# Side-chain swaps in a minibinder against FosB

A lone cysteine lies among the strands of the target, the metallothiol transferase FosB from the Terrabacteria group, in a site where hydrophobic side chains mingle with charged ones. The binding effects and structures described here are computed estimates, and confirming them would take experiments.

Target: MTLNAKSITIGLPVSDLEKSASWYEKLLMSDEKLVPVEGVIEYQIGSVWIQLFEEKINASKNVLCLEAENLEVEFERLKTLGIITNEVIEELSGILRYFDFTDPDGNKLSFYWLYEQE

Starting 92-residue minibinder: SITQQAVDDLEKASKEVAAKYLKKGERAVIDAKLEPGNIVKVLMVYYLDGKAKAVKQLEVPVPEDKSDAALRQEIHDDVIAFILNSSAPARQ

A model of the two together, with the target as the first chain:
């Protein structure tokens, strides 16, 4: 028997909930959210939830990795929104292309696109 | 401060560790880079039968009081966890 869980929630500490909500809503292209309690906002990406909560804790070494259908489309969209500025698309040759970025509190994110292997 | 050579050695050792946990049909790509601010960026891709099934990235801080041995052990544990989690039945 394996784990029987309905969903997964990833908690991200933020210093200014309203500011971070605006930022994530631009990233996610959606303002659909849950506010389960005051001081907490949750956004859904498929079966995964991103939970923003106010706290002053050091950012994790973990990176929220989002697989893009079209990396350049996401890259140009985020540049237009001001979410990224000096970031560049990088490549691990023959494996994947990606760009890394951060939210206003330094929580780490990445969009990536995978080459097909033979 | 950590050096580029130490990161390169760590990457090589991490690939050797990964190889011990990979089963038939599995492959892993492990890449480690030293980034500004004494951060080691680790990028990992797990493949099963030629298809990429999982990607994980870590940005591991290396404060001045973290030894090379402690860093090595931390990243080796992360690599092992990644491979074992990626090969679990629920992810295949």
């Amino acid at each position: 028997m394996t784990l029987n869980a309905k969903s997964i929630t990833i908690g991200l500490p933020v210093s200014d909930l309203e500011k971070s909500a605006s930022w994530y809503e631009k990233l996610l292209m959606s303002d659909e959210k849950l506010v389960p309690v005051e001081g907490v906002i949750e956004y859904q990406i498929g079966s995964v939830w991103i939970q923003l909560f106010e706290e002053k804790i050091n950012a994790s070494k973990n990176v929220l990795c989002l697989e893009a259908e079209n990396l350049e489309v996401e890259f140009e969209r985020l540049k237009t929104l001001g979410i990224i500025t000096n970031e560049v698309i990088e490549e691990l040759s023959g494996i994947l292309r990606y760009f890394d970025f951060t939210d206003p509190d330094g929580n780490k994110l990445s969009f990536y696109w995978l080459y097909e292997q033979e | 401060s950590i050096t580029q050579q130490a990161v390169d050695d760590l990457e090589k050792a991490s690939k050797e560790v990964a190889a011990k946990y990979l089963k038939k049909g599995e492959r892993a790509v492990i890449d480690a880079k030293l980034e500004p601010g004494n951060i080691v960026k680790v990028l990992m891709v797990y493949y099963l039968d030629g298809k990429a099934k999982a990607v994980k990235q870590l940005e591991v801080p290396v404060p001045e009081d973290k030894s090379d041995a402690a860093l090595r052990q931390e990243i080796h544990d992360d690599v092992i966890a990644f491979i074992l989690n990626s090969s679990a039945p629920a992810r295949q």

Three binder strands and a helix meet this site. Each candidate is built on, and compared with, the best design so far.

## L58F

Leu58, on the binder's third strand, rests against target Lys61 and Asn62. Predicted binding by the L58F variant trails that of the starting design. The ring retains only the Lys61 contact and may fit this loop less well, despite new polar contacts from its neighbours.

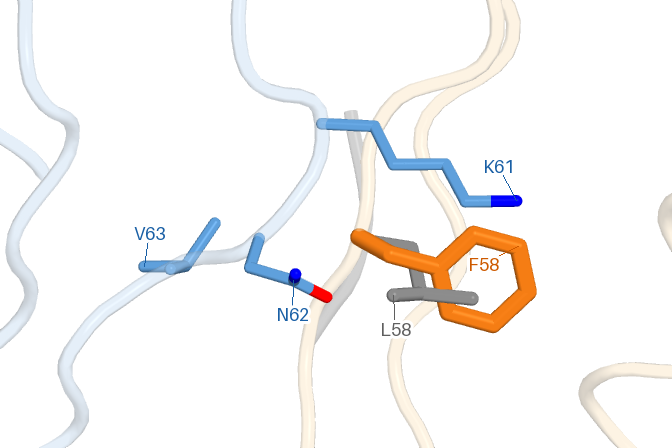
L58F beside target Lys61, Asn62 and Val63, with the old side chain gray, the new one orange and target residues blue. Here and below, any dashes link polar atoms that lie close in one sampled model; the description keeps to bonds found in a majority of the models.

## V29R/D31L/G50Q/L58H

Binder Val29 and Asp31 lie against target Ile95 and Leu92, Gly50 grazes Gln117, and Leu58 meets Lys61 and Asn62. This variant is predicted to lose much of its affinity. No reliable placement emerges; a charge beside hydrophobic Ile95 is one possible cause.

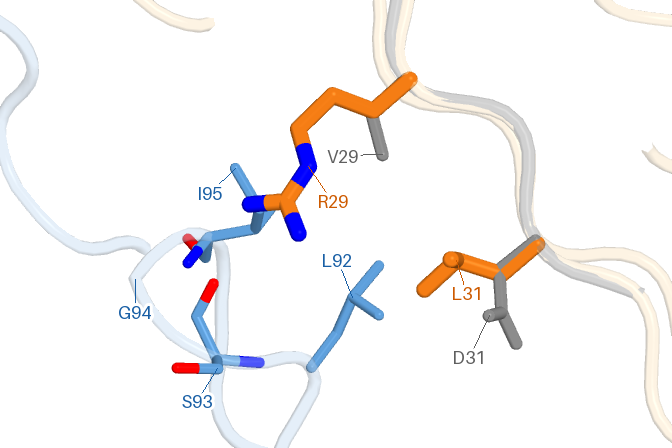
V29R and D31L, overlaid on the earlier pose, near target Leu92 and Ile95.

## K41A/V45D/E59D/E74D

Binder Lys41 forms salt bridges with target Glu90 and Asp100, Val45 touches Ile95, Glu59 lies against Lys108, and Glu74 pairs with Lys61. Once these swaps are in the sequence, affinity is expected to be far lower. The binding geometry becomes uncertain, perhaps through lost charge pairing and an acid facing Ile95.

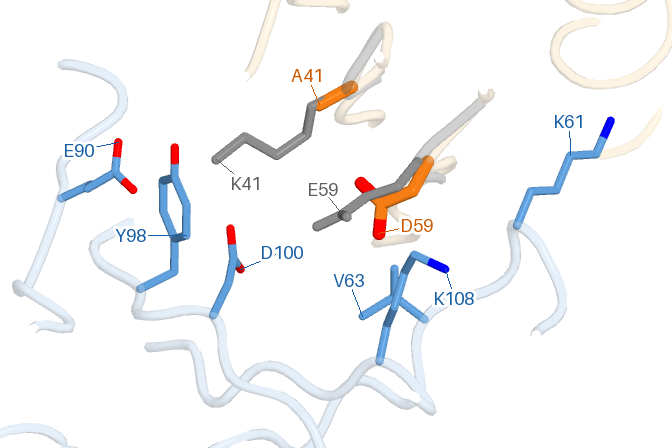
E59D and K41A, overlaid on the earlier pose, near target Glu90, Asp100 and Lys108.

## K41F

Besides its salt bridges, binder Lys41 leans on target Tyr98 and hydrogen-bonds to it. Predicted binding by the K41F variant falls far behind that of the best design so far. This swap alone leaves the complex poorly defined, probably because a bulky, uncharged ring suits the neighbouring acids badly.

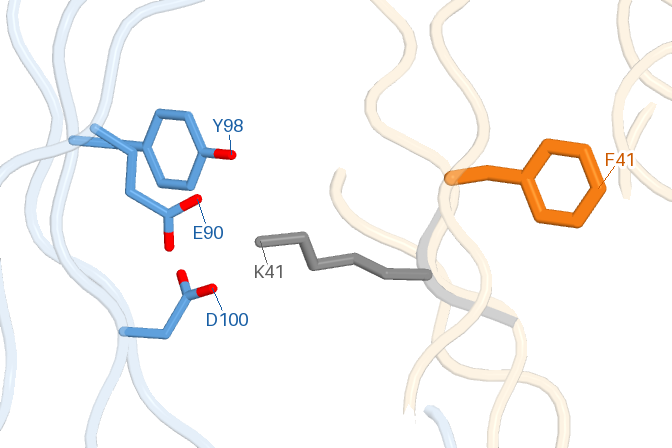
K41F, overlaid on the earlier pose, with target Glu90, Tyr98 and Asp100.

## L43Y/Y47N/V55A/V60L

Binder Leu43 and Val55 together cover target Leu92, Leu96, Tyr98, Tyr112 and Leu114, while Tyr47 touches Gln117 and Val60 touches Lys61. The variant loses affinity heavily in the prediction. It has no dependable position, possibly because tyrosine crowds the hydrophobic patch while alanine underfills it.

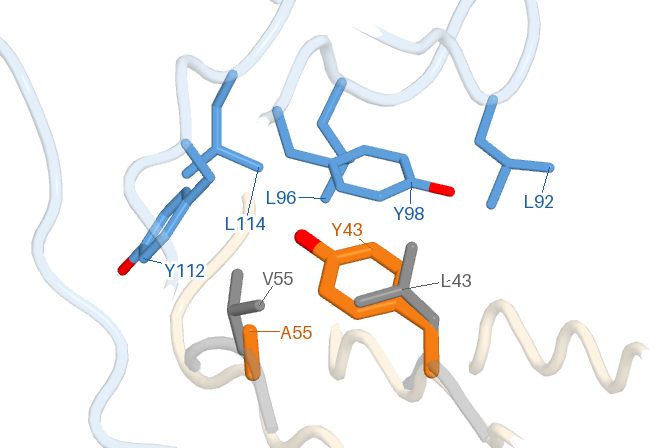
L43Y and V55A, overlaid on the earlier pose, against target Leu96, Tyr98 and Tyr112.

## K41E/V55A/K56Y/E74Q

Binder Lys41 and Glu74 supply salt bridges, Val55 sits on the hydrophobic patch, and Lys56 brushes target Asn62. With these swaps, computed affinity is much lower. The docking is unresolved; glutamate at 41 could repel the target's acids, though its share cannot be separated.

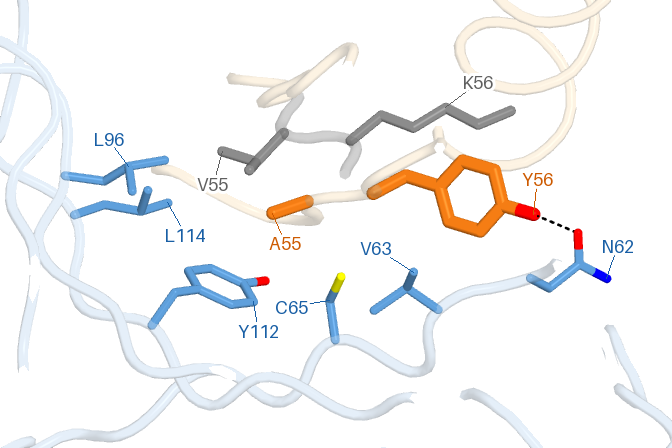
V55A and K56Y near target Asn62, Leu96, Tyr112 and Leu114.

## D31E

Asp31, on the binder's first strand, lies against target Leu92. Modelled binding by the D31E variant is weaker than that of the best design so far. The longer acid still touches Leu92, so the contacts do not explain the loss.

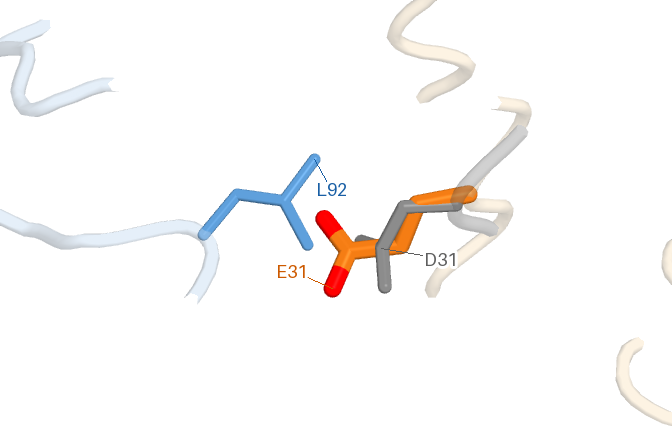
D31E beside target Leu92.

## V45P

Val45, on the binder's second strand, meets target Ile95. The V45P variant is predicted to suffer a large loss of affinity. No trustworthy complex results. Proline lacks a backbone amide hydrogen and may distort the strand.

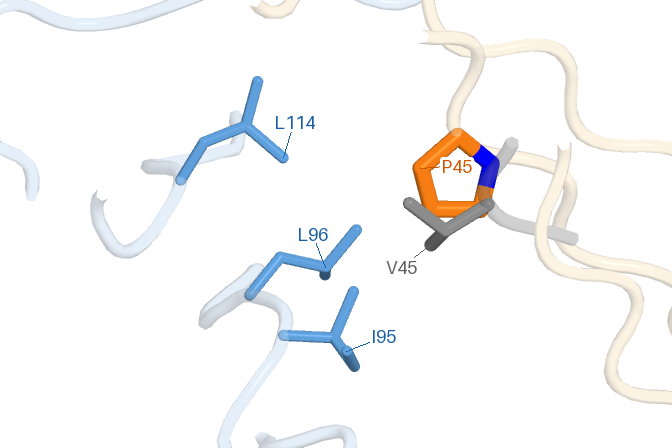
V45P near target Ile95, Leu96 and Leu114.

## V45M/Q57R/E59Q/E74D

Binder Val45 touches target Ile95, and Glu74 pairs with Lys61. Gln57 and Glu59 make backbone hydrogen bonds to Val63 and Lys61, with Gln57 also bonding to Asp100. Once all four are replaced, expected affinity is far lower. The arrangement is uncertain, and arginine may be hard to accommodate beside Val63.

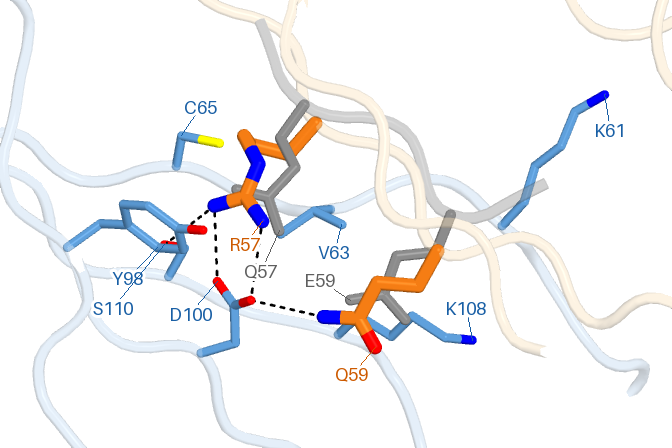
Q57R and E59Q near target Lys61, Val63, Asp100 and Lys108.

## L43N/A52L/L58E/E74D

Binder Leu43 touches target Leu92, Leu96 and Tyr98, Ala52 meets Leu114, and Leu58 and Glu74 engage Lys61. Predicted binding trails that of the best design so far by a wide margin. No clear binding mode appears, and polar asparagine on the hydrophobic patch is one suspect.

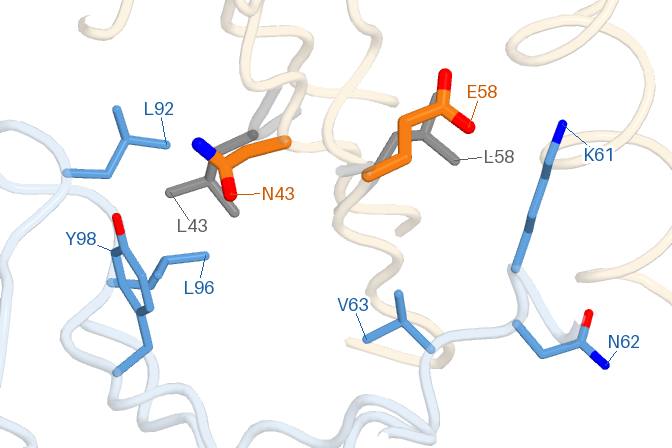
L43N and L58E near target Lys61, Asn62, Leu96 and Tyr98.

## K41V/L43M/K56R/L58I

Binder Lys41 pairs with the target's acids, Leu43 covers the hydrophobic patch, and Lys56 and Leu58 border Asn62. This variant loses predicted affinity. Binder Arg56 gains a hydrogen bond to Asn62, but Val41 makes no lasting contact, Met43 releases Leu92 and Ile58 releases Asn62. The losses apparently outweigh the gain.

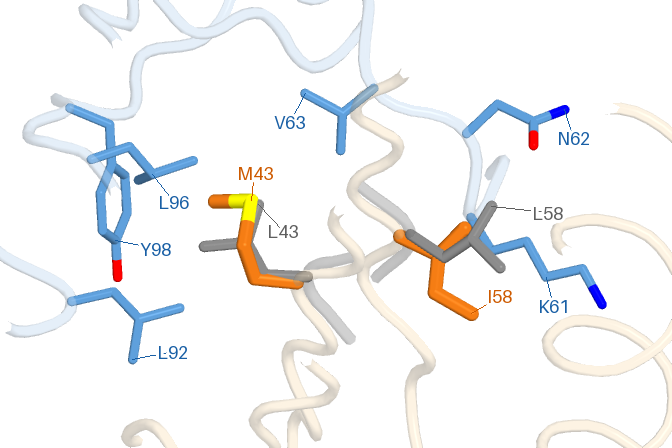
L43M and L58I near target Asn62, Leu92, Leu96 and Tyr98.

## V55Q/E59R/E74I/D78Q

Binder Val55 touches target Leu96, Tyr112 and Leu114, Glu59 adjoins Lys108, and the helix residues Glu74 and Asp78 both pair with Lys61. With these swaps, affinity is expected to drop sharply. The binder cannot be placed reliably, plausibly in part because three acids disappear from beside the target's lysines.

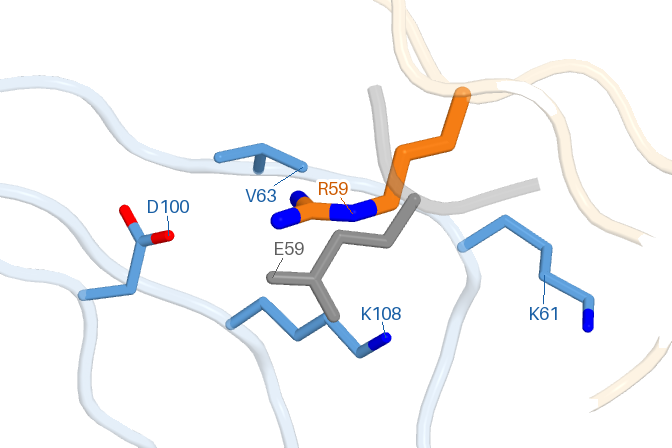
E59R near target Lys61, Val63, Asp100 and Lys108.

## Q57F

Binder Gln57 lies against target Val63, bonding to its backbone and to Asp100. Predicted binding by the Q57F variant surpasses that of the best design so far, and the swap is kept. The ring reaches target Val63, Cys65, Leu96, Tyr98 and Ser110. Filling this largely nonpolar hollow seems to outweigh the loss of the glutamine's hydrogen bonds, Lys41's polar links to Glu90 and Tyr98, and Leu43's contact with Leu96.

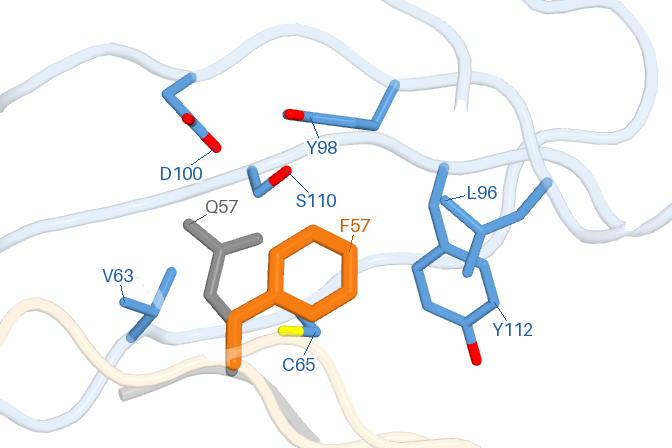
Q57F among target Val63, Cys65, Leu96, Tyr98 and Ser110.

## A13S/A54G/I83V/P89A

Binder Ala13, Ile83 and Pro89 lie in helices and Ala54 in the third strand, none in sustained contact with the target. The variant gains predicted affinity, and all four swaps join Q57F. The new residues also stay clear of the target, so contacts leave the gain unexplained.

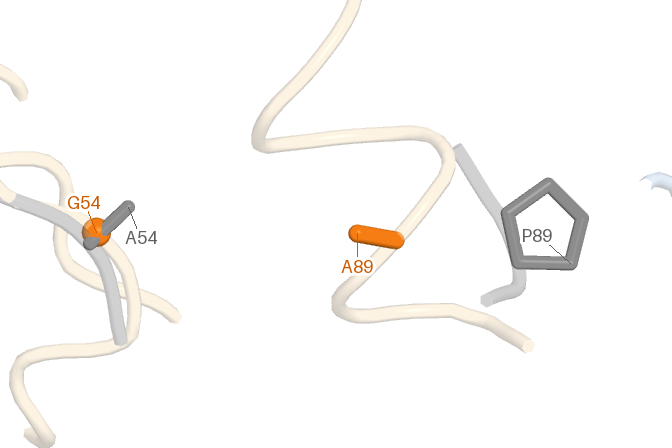
P89A and A54G, with the old binder overlaid on the new pose and no target residue near enough to draw.

## R27L/Y47F/L58R/E59S

Binder Arg27 hydrogen-bonds to target Gln117, which Tyr47 also touches, while Leu58 and Glu59 run alongside Lys61. Once these swaps are made, modelled affinity is much lower. The placement is unreliable; the lost hydrogen bond and an arginine beside Lys61 may both contribute.

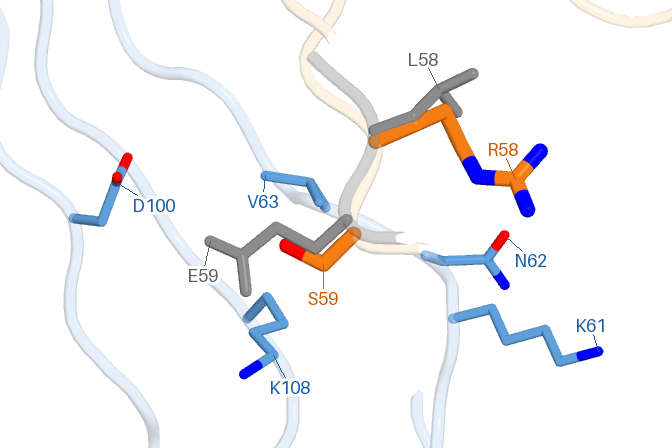
E59S and L58R, with target Lys61, Asn62, Asp100 and Lys108.

## A32L/E35L/K53R/E59M

Binder Glu35 and Glu59 sit near the like-charged target Asp100, whereas Ala32 and Lys53 have no stable target contact. Predicted binding exceeds that of the best design so far, and all four swaps are retained. Binder Met59 preserves the backbone bond to Lys61 and rests against Asp100 and Lys108; the other new residues make no persistent contact. Relief of repulsion may explain the gain, although no swap is isolated, and binder Lys33 loses its bond to Tyr98 and Leu43 its contact with Leu92.

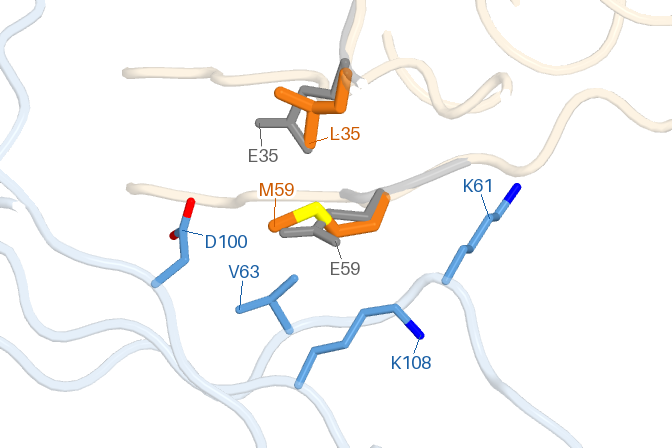
E59M and E35L near target Lys61, Asp100 and Lys108.

## The resulting design

The best design overall combines Q57F, A13S/A54G/I83V/P89A and A32L/E35L/K53R/E59M. Its interface is modelled with confidence, and its predicted binding is far stronger than the starting design's.

Final sequence: SITQQAVDDLEKSSKEVAAKYLKKGERAVIDLKLLPGNIVKVLMVYYLDGKARGVKFLMVPVPEDKSDAALRQEIHDDVIAFVLNSSAAARQ

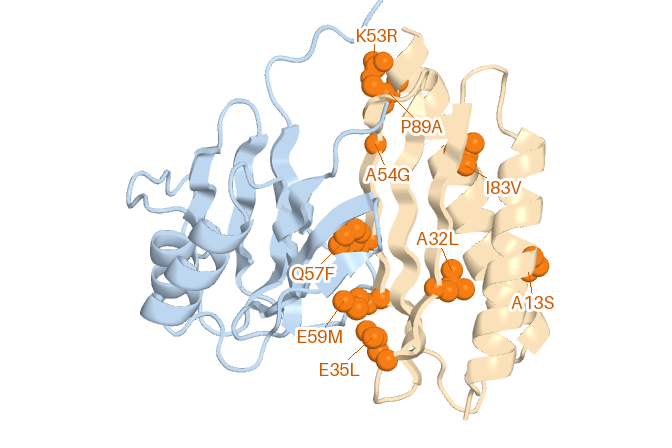
The final complex, with the target pale blue, the binder pale orange and side chains changed from the start shown as orange spheres.

## What the target wants

The predictions favor an aromatic ring at binder position 57, in the hollow around target Cys65, the only gain traced to a single swap. Around it they favor modest aliphatic side chains: Val29 and Val45 on target Ile95, Leu43 on Tyr98, Val55 on Tyr112 and Leu114, and Leu58 along the Lys61 loop.

Near target Asp100, they favor lysine at 41 and uncharged, hydrophobic residues at 35 and 59. Binder Glu74 and Asp78 complement target Lys61, and Arg27 and Tyr47 meet Gln117, though support for these comes only from combined swaps.

The predictions argue against phenylalanine at 41 or 58, proline at 45 and glutamate at 31. More tentatively, they discourage polar or charged side chains in place of the hydrophobic contacts, and the removal of the acids beside target Lys61 at 74 and 78.